Designing an antibody Fv against KhpA, swap by swap

The target is KhpA, an RNA-binding protein from an Armatimonadota bacterium. Nobody has measured binding here: the structures and the outcomes alike are computed predictions.

Target sequence: MGYGEFVEYCVKGLVANPEAVDIEVIEEGDAYVVRIKTDPEDVGKVIGKNGRLITAIRSIVSAAAEKKGEKAFVKVLTDSDE

Starting design, heavy chain (HC) and light chain (LC), each numbered sequentially as shown: VH: QVQLQQSGGGSVKPGGSLKLSCSASGFTSRSFFMSWVRQTPEKRLEWVASMINGGVESYPDTVKGRFTISRDTVKNIVYLQMSSLRSEDTAMYYCVRKYKGPHYWGQGTTVTVSS VL: DVLLTQTPLSLPVSLGEQASISCRSSQSLLQLGGEDNLEWYLQKPGQSPKLLIYKVSNRFSGVPDRFSGSGSGTDFTLKISRVEAEDLGIYYCFQGDDIPLTFGGGTKLEIK

Predicted structure:
């Protein structure tokens, strides 16, 4: 399954600086976490008004994971998470 | 070290307008997630606006179209423009910013909407 | 939207007693990014809310160690091991890492 590939495709289509997009998929416990790193000025473009864009991405990833008997979460990384 | 200093506020009649200000100092993070939260006279806390990097704004339906969050990046000031004010908008208004884990709050500014 | 429900609404205690406040979320906070990012605040009379605990269990700078937070997913607890007079006020739980930002309804800690 291409969680990272799907999220990368979506995110690169949303941001002003696609060359700064870095997607990493890690395993934590029984789940995958798709970590999104972008140019800081593009964070809002991934999240969207009222969180609508990131919620849509999370919903699709979660549905795809459930169909495979897996758990997958999506996180937008910021320097606020340090 | 980090500080959010608020100003503005006051009393207005229904239908009036006010602009609140929140001046930020000491924040070095390139990420920006600033919100306005209000506390009603009943002590209920409610979110009313957010701005994230890139100027993306979010609002609950209760204030959408009446409140606008904006930013002066040179002065490091975030504003809340409130229009078409109603009595239910009477509250203490706080600016809130996530910074390296926790959220930091301004001191609060009172807004009273009454005839 | 993540609904946070606090119990009890009012908690009368004697000084020196332990107090326990519950916050339950309508959906797992892990779904917001694989982490439990729940905060606890105390609002003393006449003051703004002040941060006590962030990321469930981390005490903010200057917060006494009699305050502790625990929980995960949907169920979270704030405990005060020995209530002092300066602990009186309204306690709120909060999640603010995702929009909309949501708060618990508050728990008033007061002396019997």
């Amino acid at each position: 399954m291409g969680y990272g590939e799907f999220v990368e495709y979506c995110v690169k289509g949303l941001v002003a600086n696609p060359e700064a997009v870095d997607i990493e998929v890690i395993e934590e416990g029984d789940a995958y976490v798709v970590r999104i790193k972008t140019d800081p000025e593009d964070v809002g473009k991934v999240i969207g008004k009222n969180g609508r864009l990131i919620t849509a991405i999370r919903s699709i990833v979660s549905a795809a994971a459930e169909k495979k008997g897996e758990k997958a979460f999506v996180k937008v990384l910021t320097d606020s998470d340090e | 070290q980090v500080q959010l200093q608020q100003s503005g506020g006051g009393s207005v009649k229904p239908g009036g307008s006010l602009k609140l200000s929140c001046s930020a100092s000491g924040f070095t993070s390139r990420s920006f997630f600033m919100s306005w939260v209000r506390q009603t006279p009943e002590k209920r806390l409610e979110w009313v606006a957010s701005m994230i990097n890139g100027g993306v704004e979010s609002y609950p339906d209760t204030v959408k179209g009446r409140f606008t969050i904006s930013r002066d990046t040179v002065k490091n000031i975030v504003y809340l423009q409130m229009s078409s004010l109603r009595s239910e908008d009477t509250a203490m208004y706080y600016c809130v910013r996530k910074y390296k884990g926790p959220h930091y709050w301004g001191q609060g500014t009172t807004v009273t909407v009454s005839s | 939207d993540v609904l946070l429900t606090q119990t009890p609404l009012s908690l009368p205690v004697s000084l020196g007693e332990q107090a326990s406040i519950s916050c339950r979320s309508s959906q797992s906070l892990l779904q917001l990014g694989g982490e439990d990012n729940l905060e606890w605040y105390l609002q003393k009379p006449g003051q703004s809310p002040k941060l006590l605990i962030y990321k469930v269990s981390n005490r903010f700078s200057g917060v006494p160690d009699r305050f502790s937070g625990s929980g995960s997913g949907t169920d979270f607890t704030l405990k005060i091991s020995r209530v002092e007079a300066e602990d009186l006020g309204i306690y709120y739980c909060f999640q603010g890492d995702d929009i909309p930002l949501t708060f618990g309804g508050g728990t008033k800690l007061e002396i019997k």

Step 1. The first swaps were HC S31R/S58Y and LC L32R. In CDR-H1, HC S31 sat against the target's T78 and hydrogen-bonded to D79 through both backbone and side chain. In CDR-H2, the side chain of HC S58 hydrogen-bonded to the backbone of N50, in a target loop. In CDR-L1, LC L32 used its backbone to hydrogen-bond to R58. The variant's predicted affinity probably sank far below that of the starting design, which stayed in place. The model could not settle on a dependable placement for the three new residues. One likely strain is size, since two small serines had become large side chains at close contacts.

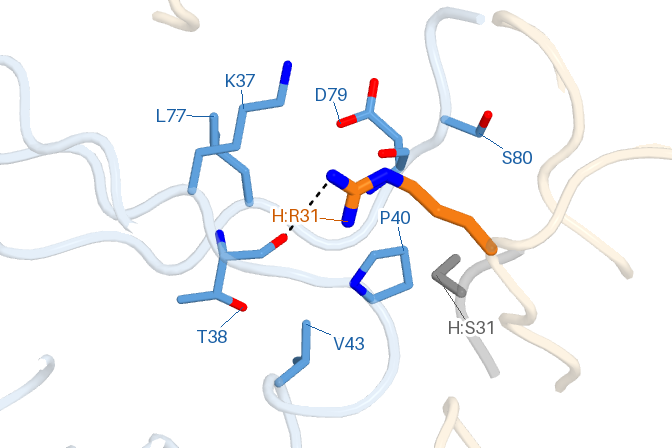
Close-up of HC S31R, with the old side chain gray, the new one orange and target residues including P40, D79 and S80 blue. Dashes in these pictures mark polar contacts in a single prediction; the text counts only contacts that most of the models share.

Step 2. HC S31A/E57V and LC I99M came next, again on the starting design. HC S31 held the T78 and D79 contacts just described, HC E57 in CDR-H2 only grazed K49 and N50, and LC I99 in CDR-L3 lay against N50. Binding after these swaps was predicted to be much weaker, so they were dropped. No trustworthy arrangement of the new side chains emerged. Alanine cannot make a side-chain hydrogen bond to D79, which may be part of the loss, but the three swaps cannot be separated.

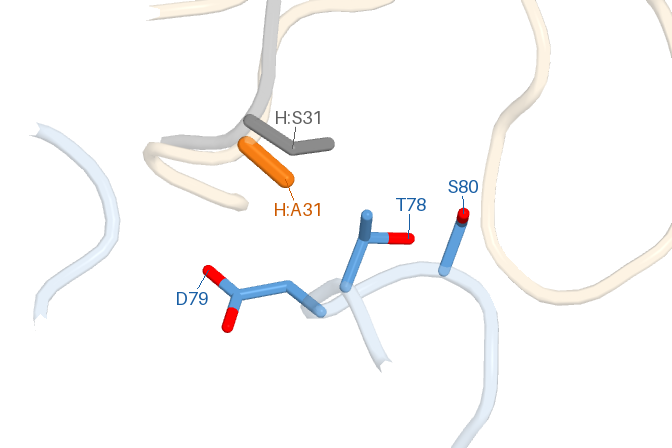
Close-up of HC S31A, with target residues T78, D79 and S80.

Step 3. A single swap followed, HC N53R in CDR-H2. N53 rested on P40 and E41 at a helix of the target, its side chain hydrogen-bonded to the backbone of P40, and its own backbone paired with that of G44. For the N53R variant, the predicted strength of binding shrank by a large margin, and N53 was kept. The model gave no reliable position for the arginine. With nothing else changed, the fall belongs to this swap. Arginine is much bulkier than asparagine, and this closely contacted spot probably has little room for it.

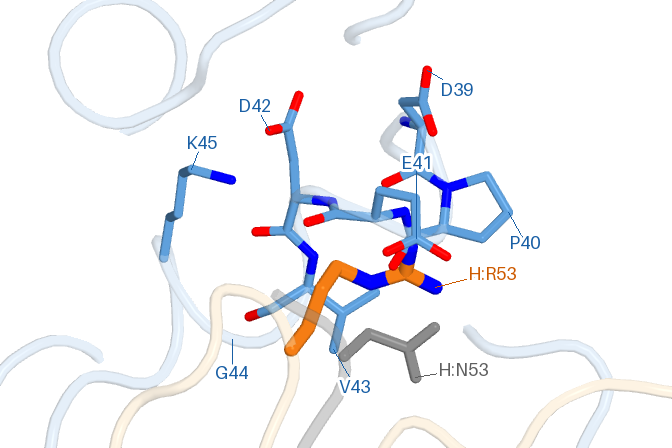
Close-up of HC N53R, laid onto the earlier design's pose, with target residues including P40, E41 and G44.

Step 4. The swaps were HC S29Y/S58G. HC S29, in CDR-H1, hydrogen-bonded to D79, while HC S58 held its contacts with N50. Variant S29Y/S58G, scored against the target, showed a large predicted loss in affinity, and the starting design remained the best design so far. Neither new residue could be placed with confidence. Glycine has no side chain with which to replace serine's hydrogen bond to N50, a plausible cost, though S29Y may have done as much harm or more.

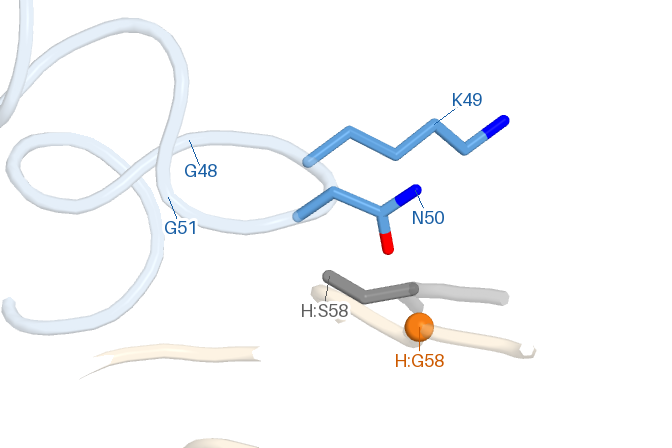
Close-up of HC S58G, with target residues G48, K49, N50 and G51.

Step 5. HC G54Y/S58N stayed within CDR-H2. G54 made only slight contact with the target's E41 and K45, and S58 was still bonded to the backbone of N50. Probably, G54Y/S58N left the binder holding the target far less tightly, by the model's estimate, and both swaps were discarded. The predicted complex was too uncertain to show what the new side chains touched. Both were larger than the residues they replaced, and crowding is a reasonable guess, with no way to divide the blame.

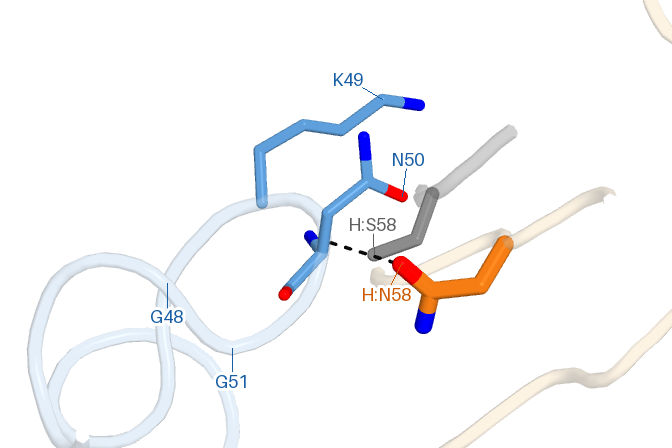
Close-up of HC S58N, with target residues G48, K49, N50 and G51.

Step 6. Three heavy-chain swaps were combined, HC R30K/S31D/G54D. R30 leaned on P40 and hydrogen-bonded to D79 through its backbone, S31 met T78 and D79, and G54 lightly touched E41 and K45. Seemingly, the variant's predicted affinity for the target was much lower than that of the starting design, which was retained. Again no firm placement was found for the new residues. S31D set a negative charge near the target's own D79, and that repulsion may have contributed.

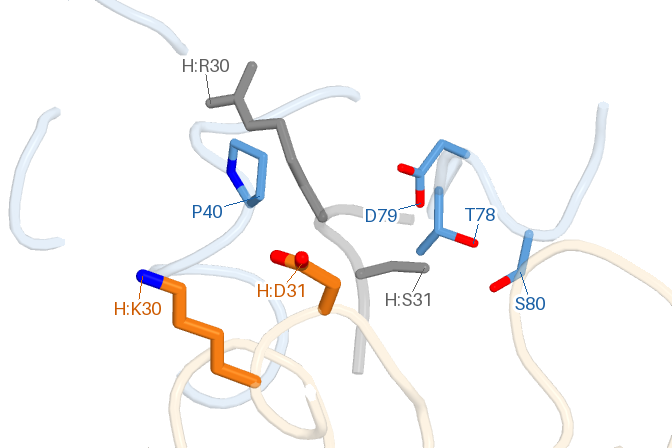
Close-up of HC S31D and R30K, laid onto the earlier design's pose, with target residues P40, T78, D79 and S80.

Step 7. The light chain took both swaps, LC E35D/I99T. E35, in CDR-L1, formed a salt bridge with K75 on a strand of the target, and I99 lay against N50. The variant's predicted affinity probably rose above that of the starting design, so both swaps were carried forward. D35 now only brushed K75, and T99 made faint contact with T55 and R58. Elsewhere, LC Q31 gained a hydrogen bond to S62 and LC D98 came to rest on I47. Those added contacts may explain the gain, but the pair was not tested separately.

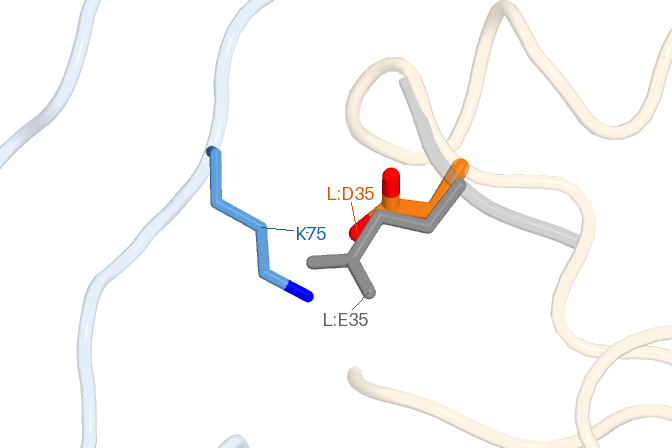
Close-up of LC E35D, with target residue K75.

Step 8. On this new best design so far, the swaps were HC T28N/S58D and LC L32D. HC T28 had no steady contact with the target, HC S58 bonded to the backbone of N50, and LC L32 used its backbone to reach R58. Binding after the three swaps was predicted to be much weaker, and none was kept. The new residues had no dependable position. The contacts do not explain the drop: an acid at LC 32 might even have been expected to suit R58.

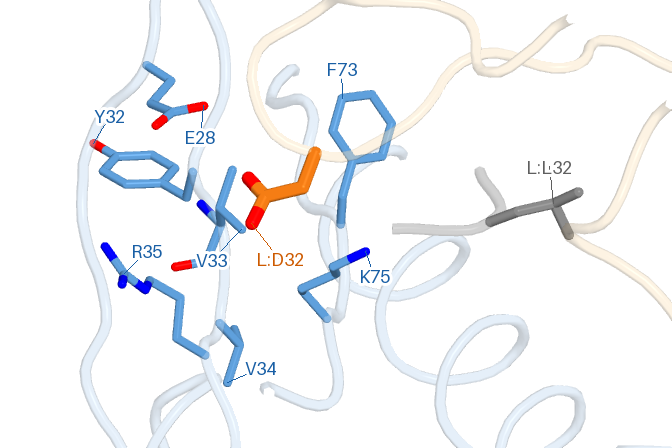
Close-up of LC L32D, laid onto the earlier design's pose, with target residues including V34, F73 and K75.

Step 9. HC S29G joined LC Q31D/L32M. S29 now hydrogen-bonded to both D79 and S80, Q31 lay on the aromatic ring of F73 and bonded to S62, and L32 kept its backbone bond to R58. For this variant, the predicted strength of binding shrank greatly, and the step 7 design stayed. The model offered no settled pose for the swapped residues. Glycine could not supply the side-chain contact of S29, one possible cost among three changes.

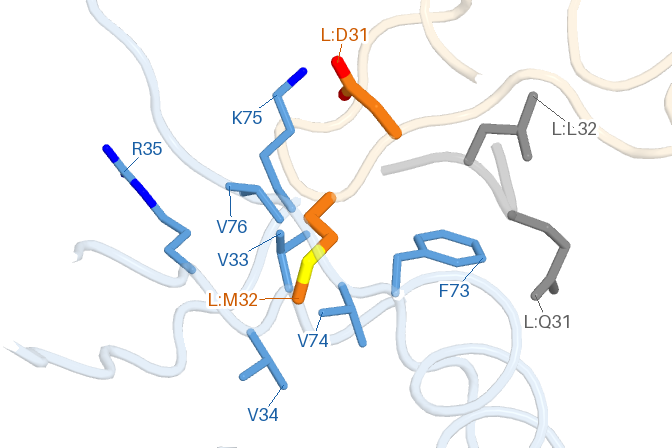
Close-up of LC L32M and Q31D, laid onto the earlier design's pose, with target residues including F73, K75 and V76.

Step 10. The swaps were HC V56A/S58A and LC P100L. V56, in CDR-H2, sat against G44, G48 and K49, S58 touched N50 and bonded to its backbone, and P100, in CDR-L3, also lay against N50. This variant, scored against the target, showed a predicted gain in affinity, and all three swaps were carried forward. A56 kept only G44, A58 still touched N50, and L100 had no steady contact. HC E57 gained a backbone-to-backbone hydrogen bond with N50, while HC S29 lost D79 and HC I52 lost G44. Smaller side chains may have let CDR-H2 settle better against the glycine-rich loop, but contacts were both won and lost, and the swaps were not separated.

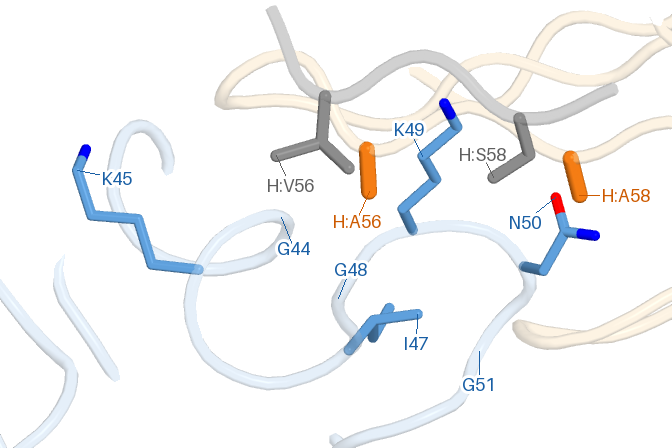
Close-up of HC V56A and S58A, with target residues including G44, G48, K49 and N50.

Step 11. HC S31F/N53G were tried on the step 10 design. S31 still met T78 and D79, and N53 rested on P40 while its backbone paired with G44. Probably, S31F/N53G left the binder holding the target less tightly, according to the prediction, so both were rejected. F31 had no steady contact, and G53 kept the backbone pairing but lost P40. HC S29 regained its bond to D79 as HC R30 lost its own. Phenylalanine is nonpolar and cannot replace serine's hydrogen bonding to D79, a likely part of the loss.

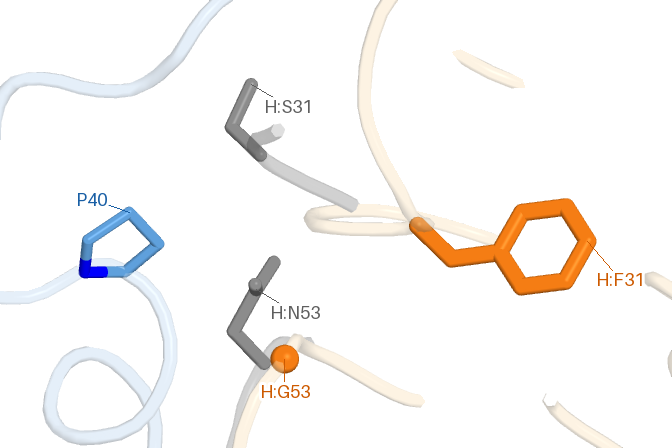
Close-up of HC S31F and N53G, with the old binder laid onto the new pose and target residue P40.

Step 12. A single swap, LC D98Y, tested CDR-L3. D98 lay on I47 and formed a salt bridge with R58. Seemingly, the variant's predicted affinity was lower than that of the best design so far, and D98 was kept. Y98 still covered I47, reached V76 as well, and hydrogen-bonded to the backbone of V76 with its side chain. It carries no charge to pair with R58, which may have outweighed the new contacts.

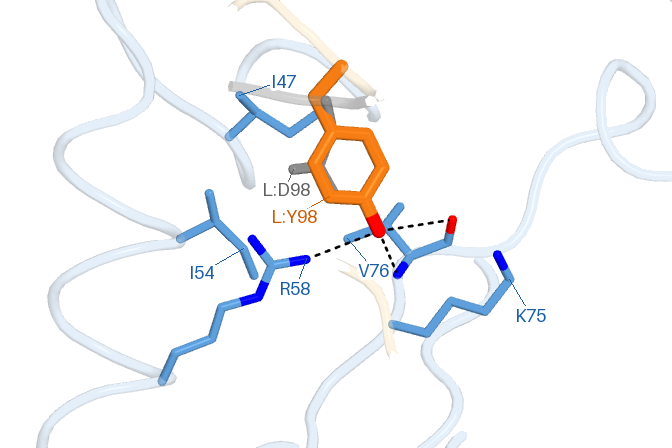
Close-up of LC D98Y, with target residues including I47, R58 and V76.

Step 13. Three light-chain swaps came together, LC G33A/D35N/D98R. G33 bonded to R58 through its backbone, D35 now made a salt bridge with K75, and D98 held I47 and R58. The variant's predicted affinity probably sank far below that of the best design so far, which was unchanged. A33 kept its backbone bond and N35 still touched K75. R98 lay on I47, bonded to the backbone of V76 and formed a salt bridge with D81. HC I52 regained G44, and LC K55 bonded to the backbone of D81, while LC D97 ended up near D81, a like charge. Losing the acids that faced R58 and K75 may have cost more than the new contacts returned.

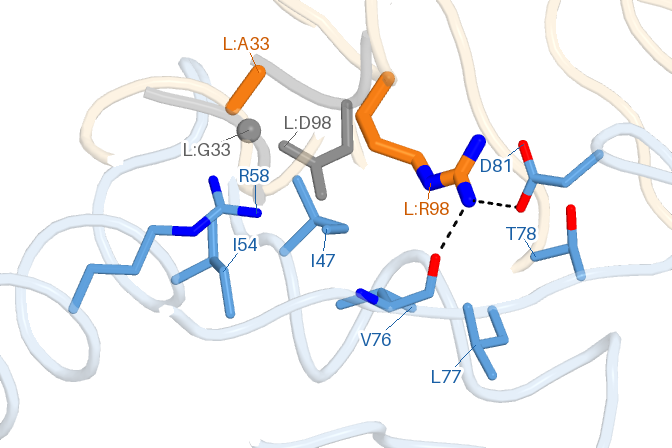
Close-up of LC D98R and G33A, with target residues including I47, R58, V76 and D81.

Step 14. HC E57T was paired with LC D35E, which restored the starting residue at that position. E57 held N50 through backbone pairing, and D35 was salt-bridged to K75. Binding after these swaps was predicted to be weaker, and neither was adopted. T57 kept the backbone pairing, but E35 had no steady contact. Both acids carry the same charge, so the difference may lie in length, with the shorter one better suited to this setting. E57T could also have contributed.

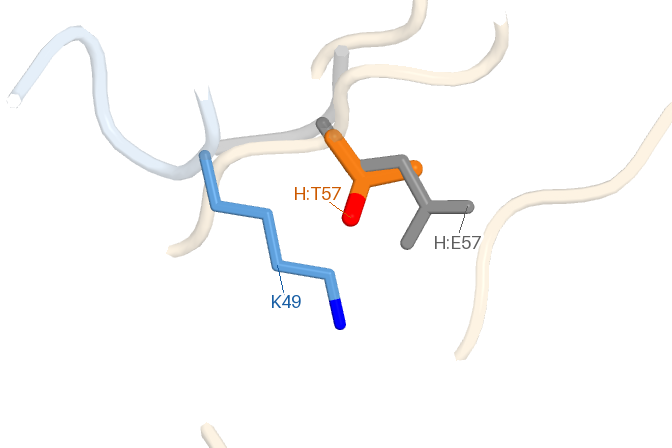
Close-up of HC E57T, with target residue K49.

Step 15. LC D98H returned to the residue that touched I47 and paired with R58. For the D98H variant, the predicted strength of binding persisted at about the same level, and D98 stayed in the best design so far. H98 gave up the salt bridge but lay against I47, V76 and T78, while HC K100 came into contact with E82. The wider contact may have made up for the lost pairing. Set beside D98Y, this suggests that losing the salt bridge is not decisive by itself, and the contacts do not fully explain why the two differ.

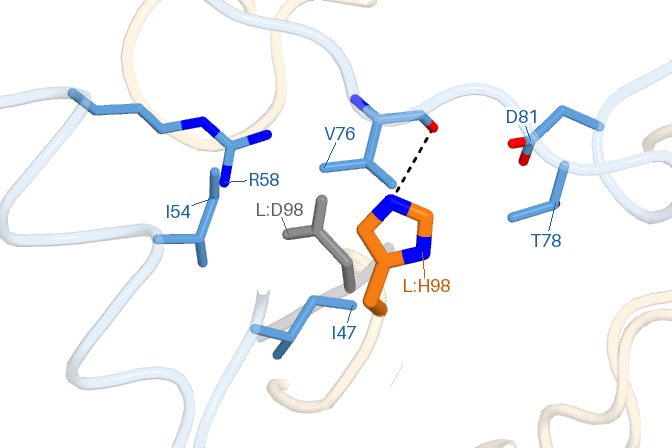
Close-up of LC D98H, with target residues including I47, R58, V76 and T78.

Step 16. The last swap, LC T99I, brought back the starting residue in CDR-L3, now in a changed setting. T99 had been resting on G51. Variant T99I, scored against the target, showed a predicted gain in affinity and was carried forward. I99 moved onto I47, and HC I52 touched G44 again. A nonpolar side chain against a nonpolar isoleucine is a natural match, and this gain belongs to the one swap.

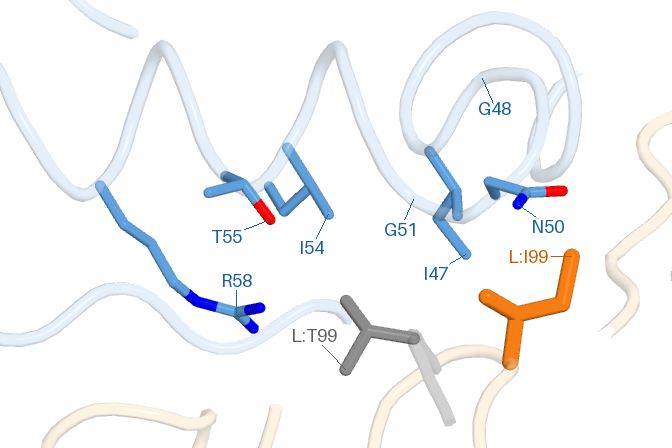
Close-up of LC T99I, with target residues including I47, N50, G51 and R58.

The step 16 design was the overall best, predicted to bind far better than the start. It differs from the start by HC V56A/S58A and LC E35D/P100L.

Final design: VH: QVQLQQSGGGSVKPGGSLKLSCSASGFTSRSFFMSWVRQTPEKRLEWVASMINGGAEAYPDTVKGRFTISRDTVKNIVYLQMSSLRSEDTAMYYCVRKYKGPHYWGQGTTVTVSS VL: DVLLTQTPLSLPVSLGEQASISCRSSQSLLQLGGDDNLEWYLQKPGQSPKLLIYKVSNRFSGVPDRFSGSGSGTDFTLKISRVEAEDLGIYYCFQGDDILLTFGGGTKLEIK

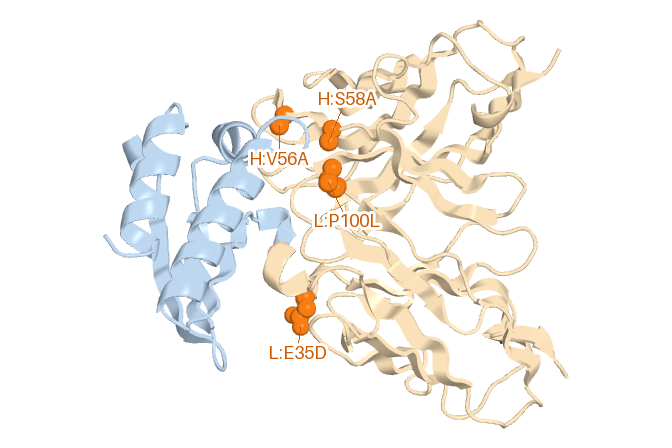
The whole final complex, with the target pale blue, the binder pale orange and the side chains that differ from the start shown as orange spheres.

What this target wants from a binder

The predictions favor a heavy chain that meets the target closely with small or polar residues. HC S31 in CDR-H1 hydrogen-bonds to D79, and arginine, alanine, aspartate and phenylalanine there all came with losses, though always beside other swaps. HC N53 should stay: arginine alone was costly, and glycine fell in a pair. Around N50, alanine at HC 56 and 58 belonged to a winning trio, whereas tyrosine, glycine, asparagine and aspartate at 58 appeared only in losing combinations. HC I52 on the V43, G44 and I47 patch, and HC K98 paired with D81, were never varied, but both hold contacts in the final model.

On the light chain, the predictions favor a nonpolar residue at 99, where isoleucine on I47 beat threonine in the later design. An acid at 98 suits R58. Histidine held level there and tyrosine did worse, so charge is not the whole story. A short acid at 35 looks preferable near K75, although the evidence comes from combined swaps and in the final model it is the neighboring LC D36 that pairs with K75. LC Q31 and L32 are best left alone for now, since every swap there sat in a losing group.

The clearest thing to avoid is a bulky side chain at HC 53. Extra contacts are also no guarantee: the trio with LC D98R gained several and was still predicted to bind far less well.